The target was small ribosomal subunit protein bS6, from the FCB group.

Target sequence: MLPRRHFVRSYETIVVLDAGLEEEPIEQEVNAIEQIITSHSSGEMVDTERWGNRKLSYEMNDKRQGYYTLFRFNSEPDVLDELTRAFKLNENVLRHIIKRVKQHQVANQIEADKQKTEGKES

Starting binder sequence: GEEEEVEVVGGTDDPLSYQILYMLLRWRAFKRAARRRGVEITPELMSRFLDRQAEAFPAAKAEVEALLAQ

Co-folded model of the target and the binder:
Amino acid sequence: MLPRRHFVRSYETIVVLDAGLEEEPIEQEVNAIEQIITSHSSGEMVDTERWGNRKLSYEMNDKRQGYYTLFRFNSEPDVLDELTRAFKLNENVLRHIIKRVKQHQVANQIEADKQKTEGKES
Amino acid sequence: GEEEEVEVVGGTDDPLSYQILYMLLRWRAFKRAARRRGVEITPELMSRFLDRQAEAFPAAKAEVEALLAQ
């Protein structure tokens, strides 16, 4: 099988795990996600930020709490199918999101906020 | 343009959960970029950011604020 060759891109993903898991199984889940990413030829972790248990006012699979972890990584896009499949098939993953991070988008928002503060004439 | 290429590449189908997580990701990216530019993160800046993000999904703003307060 020929490897796919794509530009390395920056991604962020938040994964919400079942808060009823003990500490060791939670760490195993976090490590497994990191391993999926680093197993790809261009996959590199930038940061893993554990937010811990958070309560919500609504239910996720009959749960009102989740264990939130933010992963920042660089990779070719081919990792995304594997991550998405792993999250959807894993009953311990209550919710997830994967977003491509682009520098231009963030810069535009900072400028828009500045203009709204200084002048609301239009 | 580049704004059209910004897309979520995977995520939960539930709209409220999706929007909450999306806002969390965007807030953190916004904070990093603001700090790199020497812009101070103030409660007013955060509130304005969240208000803009929540125009289509007001319920998501309340949940994001609750999550960030914990």

All structures and binding outcomes here were predicted by a model, not measured.

## Variant 1

The binder received Glu2→Asp and Ala66→Arg. Glu2 had grazed target Lys102, and Ala66 had no steady partner. With these edits, the complex was predicted to form more readily, and this became the baseline. Asp2 made no lasting contact, but Arg66 rested against target Ser57, and binder Asp14 gained a salt bridge to target Arg95. Either gain may have helped.

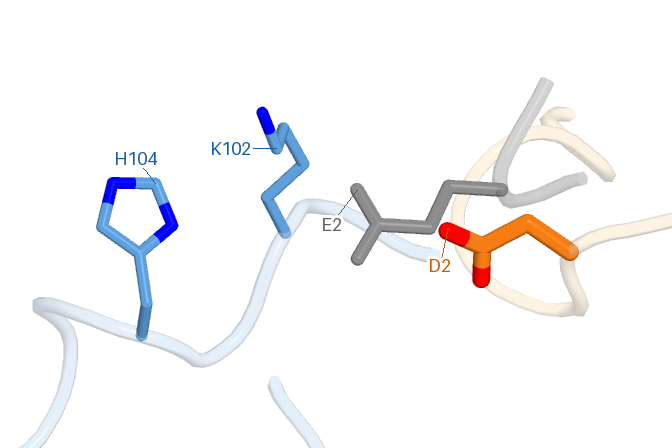
Glu2→Asp near target Lys102 and His104, with the old side chain gray, the new one orange and target residues blue. These views use one predicted model apiece and draw its polar contacts as dashes; some don't hold up in repeat predictions, and the text doesn't count them.

## Variant 2

Glu3→Asp, Arg32→His and Leu67→Gln came together. Glu3 had made a backbone hydrogen bond with target Arg100, Arg32 had paired with target Glu12, and Leu67 had packed against target Arg54, Leu56 and Tyr68. The predicted effect was unfavorable. Those contacts vanished, leaving Gln67 a backbone hydrogen bond with Arg54. Histidine is mostly uncharged and glutamine is polar, which probably explained the lost bridge and packing.

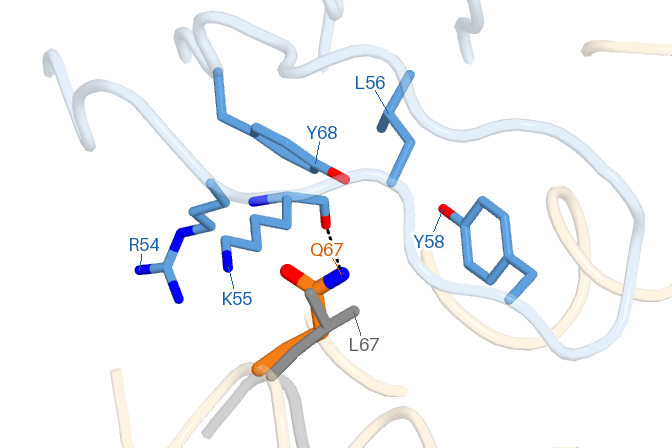
Leu67→Gln beside target Arg54, Leu56 and Tyr68.

## Variant 3

The edits were Leu21→Phe and Arg35→Phe. Leu21, in the binder's first helix, had nestled among target Ile14, Val16, Tyr68, Arg95, His96 and Ile97; Arg35 had no steady partner. Predicted affinity fell far below the baseline. The binder shifted, and Phe21 reached only target Lys99, suggesting that the ring fitted leucine's site poorly.

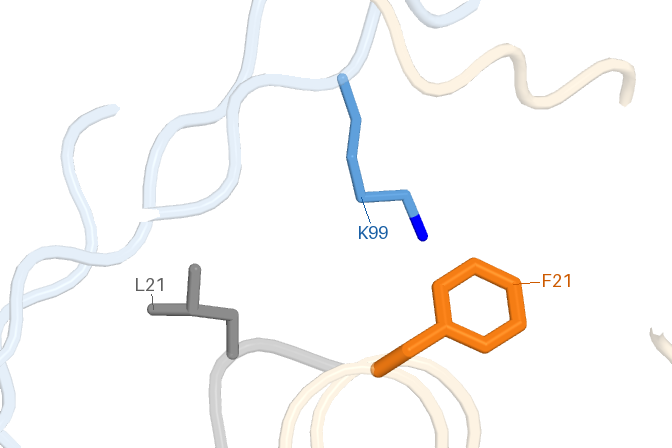
Leu21→Phe with target Lys99.

## Variant 4

This variant combined Tyr22→Phe, Arg26→Lys and Glu63→Gln. Tyr22 had touched target Ile97, Arg26 had brushed target Lys99, and Glu63 had hydrogen-bonded to target Ser57 and packed along that loop. The prediction showed little change from the baseline, which stayed. In a shifted pose, Phe22 still met Ile97, Lys26 lay free and Gln63 only skimmed the loop. Glu63's hydrogen bonds seemed dispensable here.

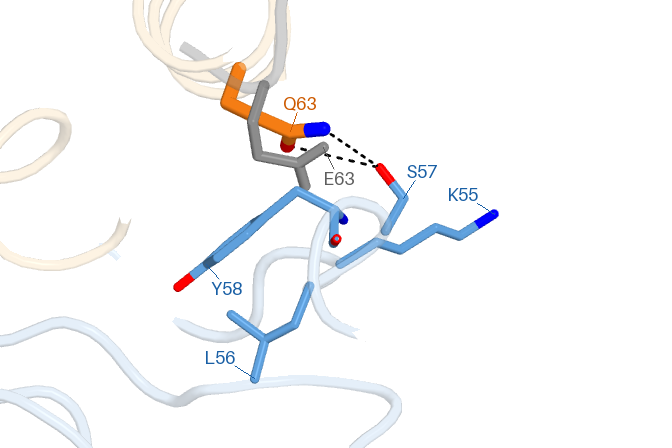
Glu63→Gln beside target Ser57 and Tyr58.

## Variant 5

Leu25→Ile accompanied Arg26→Lys. Leu25 had lain against target Ile14, Ile97 and Lys99, which Arg26 barely reached. According to the model, binding decreased. Ile25 kept the same partners and Lys26 had none, so the contacts explained little. Since Lys26 was tolerated in variant 4, suspicion fell on isoleucine, whose branching suits helices less well.

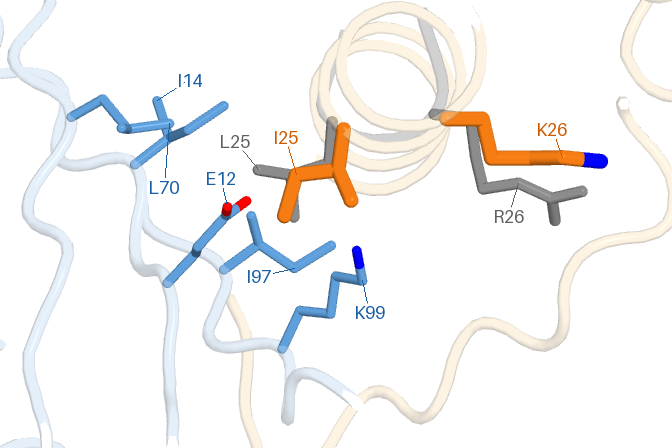
Leu25→Ile and Arg26→Lys near target Ile14, Ile97 and Lys99.

## Variant 6

Next came Gly11→Gln and Ser17→Trp. Gly11 had lightly touched target His96 and Ile97, while Ser17 had hydrogen-bonded to target Tyr58 and Arg95. Predicted binding worsened sharply. Gln11 made a backbone hydrogen bond with His96, and Trp17 packed against target Leu56, Tyr68 and Arg95. However, serine's bonds disappeared and binder Ile20 and Glu63 left Tyr58, perhaps displaced by the bulky ring.

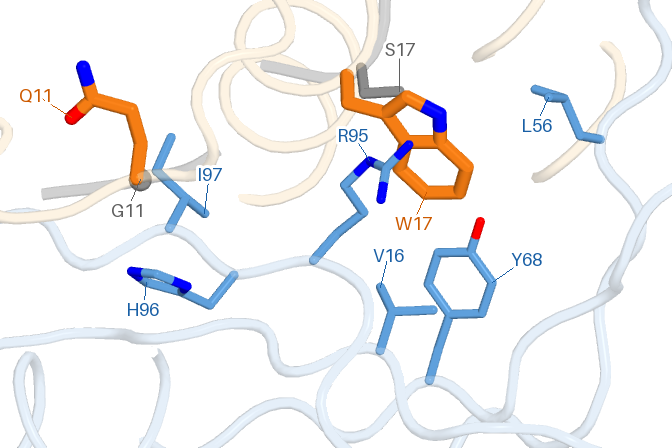
Ser17→Trp and Gly11→Gln among target Leu56, Tyr68, Arg95 and His96.

## Variant 7

Gly11→Asn was paired with Arg26→Ala. Gly11 had only skimmed target His96 and Ile97, and Arg26 target Lys99. After these edits, the complex was predicted to form far less readily. The model could not place the binder reliably, and such faint original contacts offered no explanation.

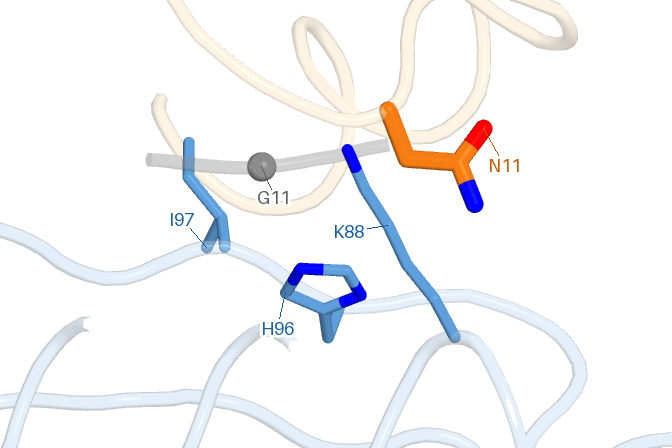
Gly11→Asn near target His96 and Ile97.

## Variant 8

The edits were Glu7→Gly, Val8→Trp and Glu63→Phe. Glu7 had touched target Lys99 and bonded backbone to backbone with target Arg100, Val8 had packed against target Ile97, and Glu63 had held target Ser57. The modelled effect was strongly unfavorable. Gly7 kept its backbone bond, but Trp8 left Ile97 and Phe63 packed without hydrogen bonding. Binder Thr12, Asp14 and Ser17 also lost polar contacts, suggesting a disturbance along the binder's strand and beyond.

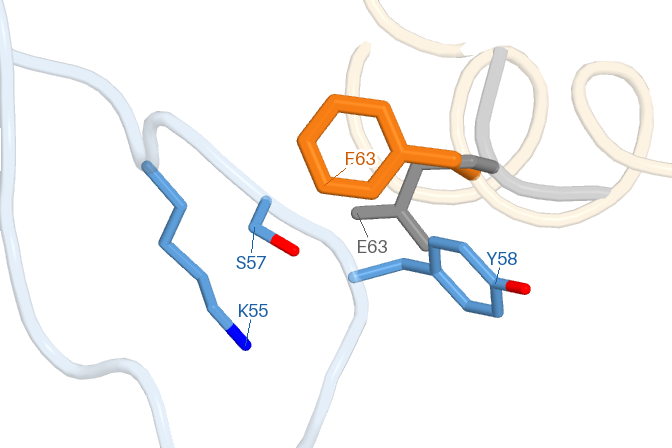
Glu63→Phe beside target Lys55, Ser57 and Tyr58.

## Variant 9

Glu3→Thr joined Leu21→Phe. Glu3 had bonded to target Arg100, and Leu21 had filled the site around target Ile14 and Val16. Expected affinity dropped far below the baseline. The binder docked differently, with Thr3 free and Phe21 against target Ile97 and Lys99, again suggesting an awkward fit for the ring.

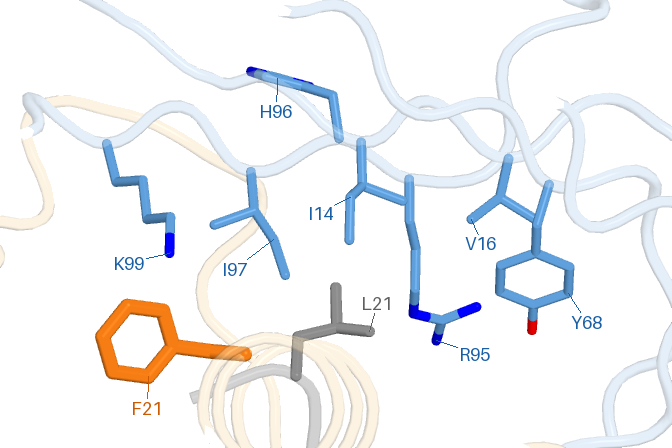
Leu21→Phe with target Ile14, Val16, Ile97 and Lys99.

## Variant 10

This variant carried Glu7→His and Leu21→Asp. Glu7 had adjoined target Lys99 and Arg100, and Leu21 had covered target Ile14, Val16 and Ile97. The prediction was a large regression from the baseline, with no dependable pose. Burying a carboxylate among nonpolar side chains is costly, making Asp21 the likelier cause.

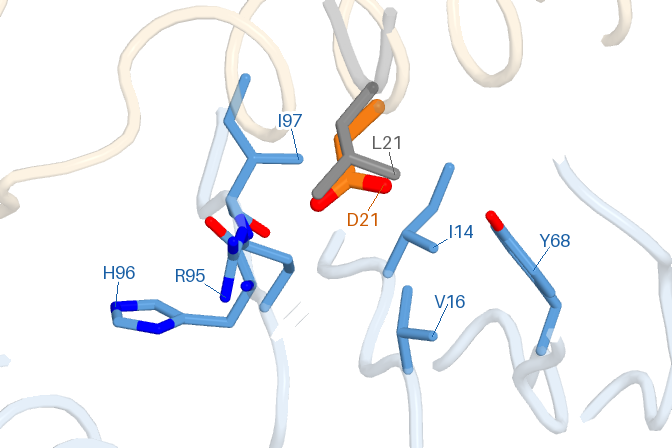
Leu21→Asp among target Ile14, Val16, Tyr68 and Ile97.

## Variant 11

Thr12→Pro, Leu16→Ala and Tyr18→Lys came together. Thr12 had hydrogen-bonded to target His96 and packed against target Arg95; Leu16 had touched target Tyr58, and Tyr18 target Ile97. According to the model, binding was about unchanged, so the baseline stayed. In a different pose, Pro12 kept only the packing, and Lys18 lay free. Ala16 met target Tyr58, Met60 and Arg95, possibly compensating through a closer approach.

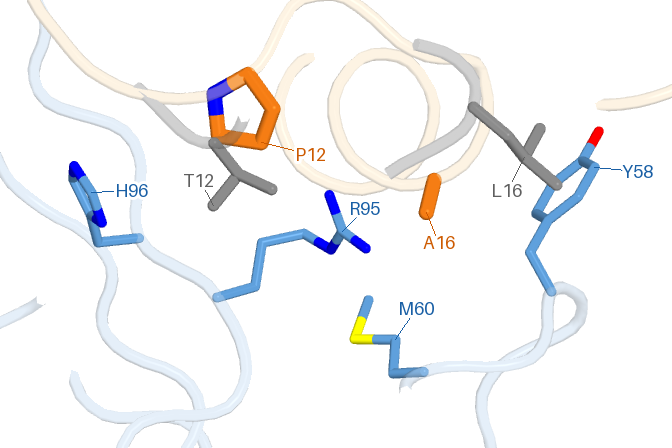
Thr12→Pro and Leu16→Ala near target Tyr58, Met60, Arg95 and His96.

## Variant 12

The edits were Asp14→Asn and Arg32→Lys. Asp14 had formed a salt bridge with target Arg95, and Arg32 another with target Glu12. Predicted binding worsened greatly. The pose shifted and both bridges broke, while Lys32 touched target Gln109 and remained near the like-charged target Arg72. Asparagine lacks the charge, and lysine may have lacked arginine's reach.

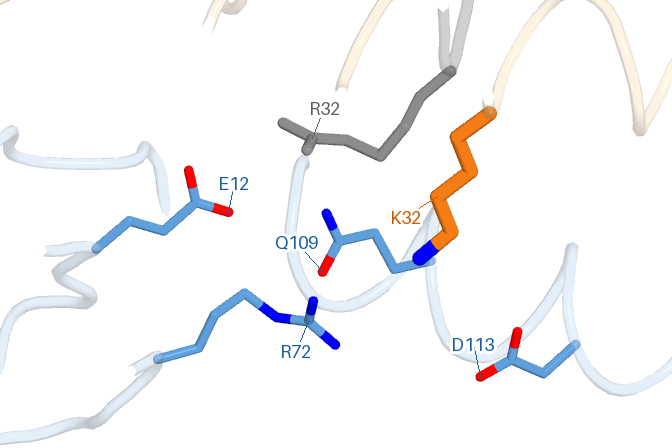
Arg32→Lys among target Glu12, Arg72 and Gln109.

## Variant 13

Glu4→Val accompanied Leu21→Phe. Glu4 had grazed target Arg100 and Lys102, and Leu21 had sat against target Ile14, Val16 and Tyr68. With this pair, the complex was predicted to form much less readily. Val4 made only glancing contacts, Phe21 moved to target Lys99, and binder Tyr22 and Leu25 left target Ile97. The ring probably unsettled the helix's packing.

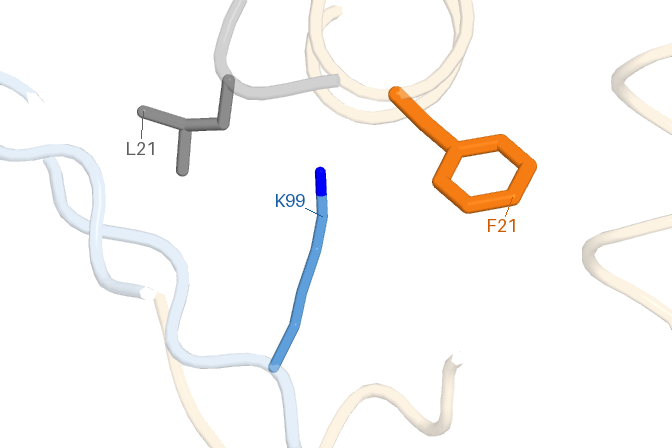
Leu21→Phe with target Lys99.

## Variant 14

This variant combined Glu4→Arg, Tyr22→Phe and Glu63→Thr. Glu4 had been near target Arg100 and Lys102, Tyr22 on target Ile97, and Glu63 on the target's Ser57 loop. The computed effect was highly unfavorable, and no reliable pose emerged. Phe22 had been tolerated earlier, so charge repulsion at Arg4 or the short, branched Thr63 seemed likelier causes.

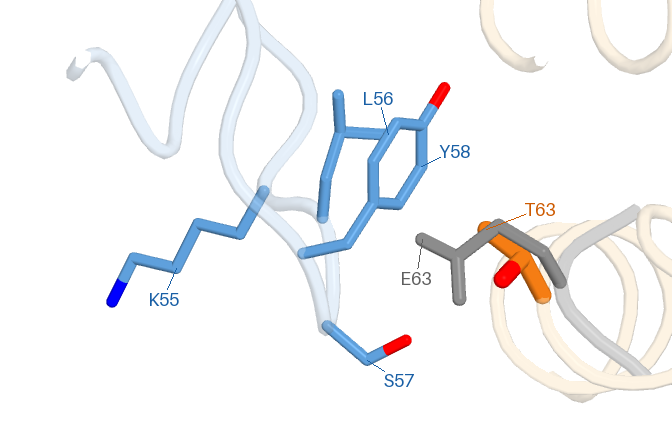
Glu63→Thr beside target Leu56, Ser57 and Tyr58.

## Variant 15

Arg26→Gln was paired with Phe30→Tyr. Arg26 had barely reached target Lys99, and Phe30 had no steady partner. Predicted affinity rose, making this the baseline. Gln26 hydrogen-bonded to Lys99, replacing a like charge with an acceptor. Tyr30 packed against Gln109, Ile110 and Asp113 in the target's C-terminal helix and hydrogen-bonded to Asp113, presumably through its hydroxyl. Either edit could have contributed.

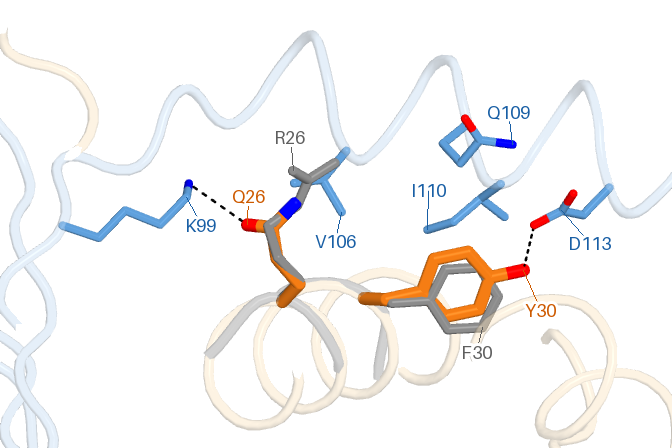
Phe30→Tyr and Arg26→Gln with target Lys99, Gln109, Ile110 and Asp113.

## Variant 16

The edits were Leu21→Val and Leu45→Pro. Leu21 had spanned the site from target Ile14 to Tyr68, and Leu45, in the binder's second helix, had touched target Asp113. The model predicted a large step down from the baseline. Val21 retained only target Ile14 and Ile97, and Pro45 just brushed target Thr117. Valine probably underfilled the site, while proline may have strained its helix.

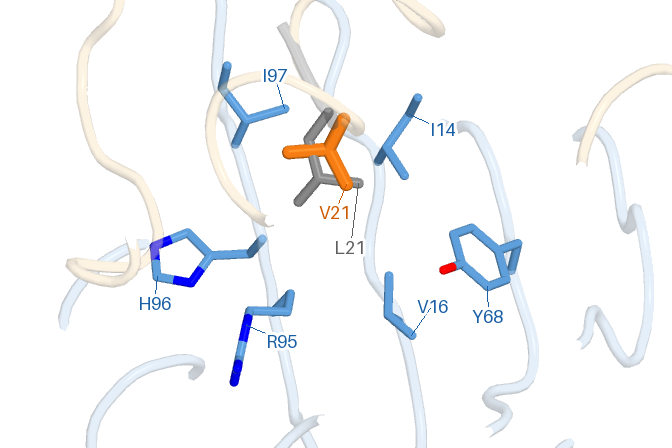
Leu21→Val among target Ile14, Val16, Tyr68 and Ile97.

## Variant 17

Leu21→Phe came with Leu45→His and Arg52→Tyr. Leu21 had occupied the site around target Ile14, Leu45 had touched target Asp113, and Arg52 had salt-bridged Asp113 and packed against target Gln109. According to the model, binding decreased greatly. His45 hydrogen-bonded to target Thr117, but Tyr52 lost the bridge. Phe21 kept most of leucine's partners this time, yet binder Tyr22 and Leu25 left target Ile97, suggesting that the ring fitted at its neighbors' expense.

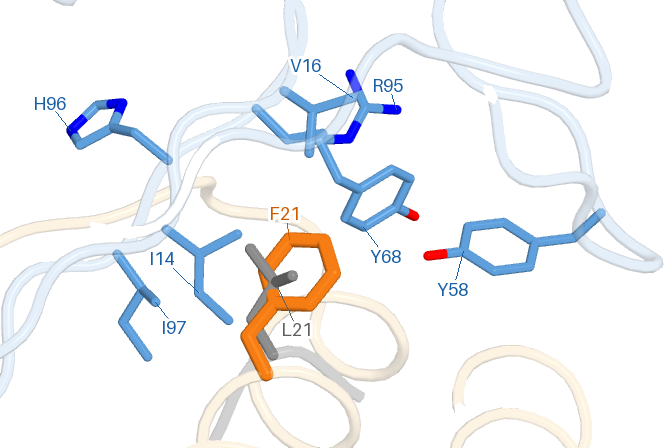
Leu21→Phe among target Ile14, Val16, Tyr68, Arg95 and Ile97.

## Variant 18

This variant carried Val9→Leu, Asp14→Leu and Tyr30→Thr. Val9 had packed against target Leu80 and paired its backbone with target Ile98; Asp14 had bridged to target Arg95, and Tyr30 had bonded to target Asp113. Predicted binding worsened steeply, with no trustworthy pose. Removing a charge and a ring while altering the strand probably disturbed several anchors at once.

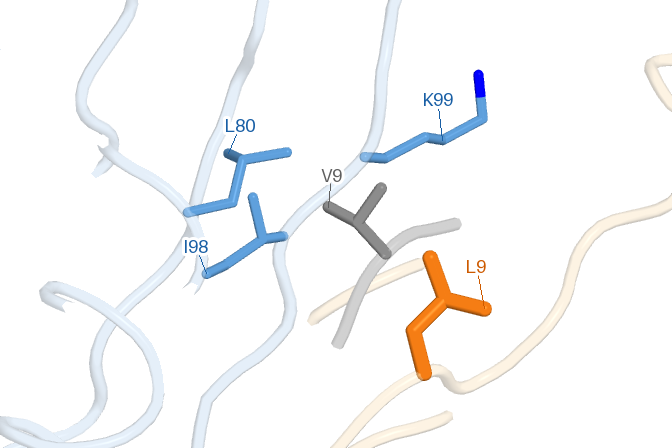
Val9→Leu near target Leu80 and Ile98.

## Variant 19

The edits were Gly11→Met, Ala33→Glu and Leu45→Glu. Gly11 had grazed target His96 and Ile97, Ala33 had grazed target Val106 and Ile110, and Leu45 had touched target Asp113. With these edits, the complex was predicted to form more readily, and all were kept. Met11 still made little contact. Glu33 hydrogen-bonded to target Gln103 and packed against target Val106, Ala107 and Ile110, while Glu45 formed a salt bridge with target Lys114. The glutamates probably helped by gripping the target's helix, though neither was tried alone.

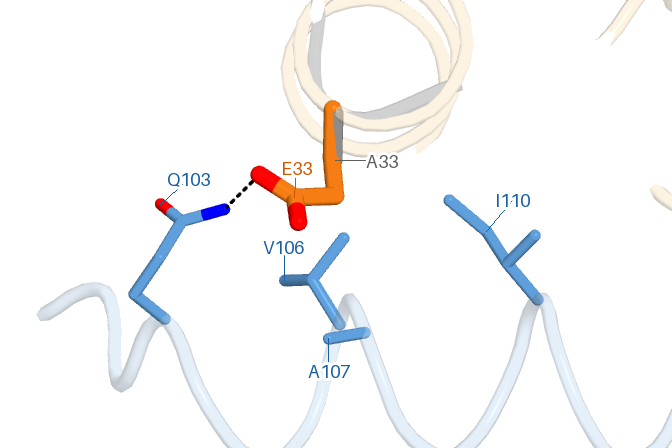
Ala33→Glu beside target Gln103, Val106, Ala107 and Ile110.

## What the predictions favored

Variant 19 was the best design, predicted to bind far better than the start. It carried Glu2→Asp, Gly11→Met, Arg26→Gln, Phe30→Tyr, Ala33→Glu, Leu45→Glu and Ala66→Arg.

Final binder sequence: GDEEEVEVVGMTDDPLSYQILYMLLQWRAYKREARRRGVEITPEEMSRFLDRQAEAFPAAKAEVERLLAQ

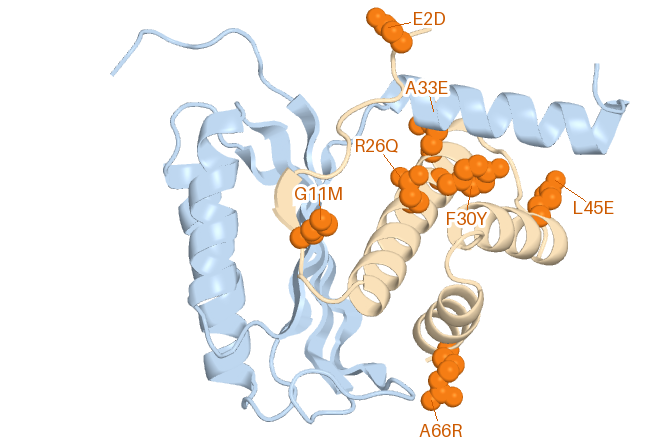
The final complex, with the target pale blue, the binder pale orange and the changed side chains as orange spheres.

The predictions favored a binder strand, around Val9 and Gly10, paired with the target's backbone at Ile98, and a helix laying Leu21, Leu24 and Leu25 over the target's sheet. Leucine looked best at position 21: every variant with a larger, smaller or charged residue there fared far worse, although each carried other edits.

Around this core, the model favored a small hydrogen-bonding Ser17 for target Tyr58 and Arg95, acidic Asp14 for Arg95, Arg32 for target Glu12, neutral Gln26 for target Lys99, and nonpolar Leu67 for target Leu56 and Tyr68. The target's C-terminal helix appeared to want side chains combining packing with polar bonds, namely binder Tyr30, Glu33 and Glu45, supported by Arg52's salt bridge to target Asp113.

The predictions argued against bulky rings at binder positions 17 and 21, branching close to the backbone at 25, and giving up several polar anchors at once.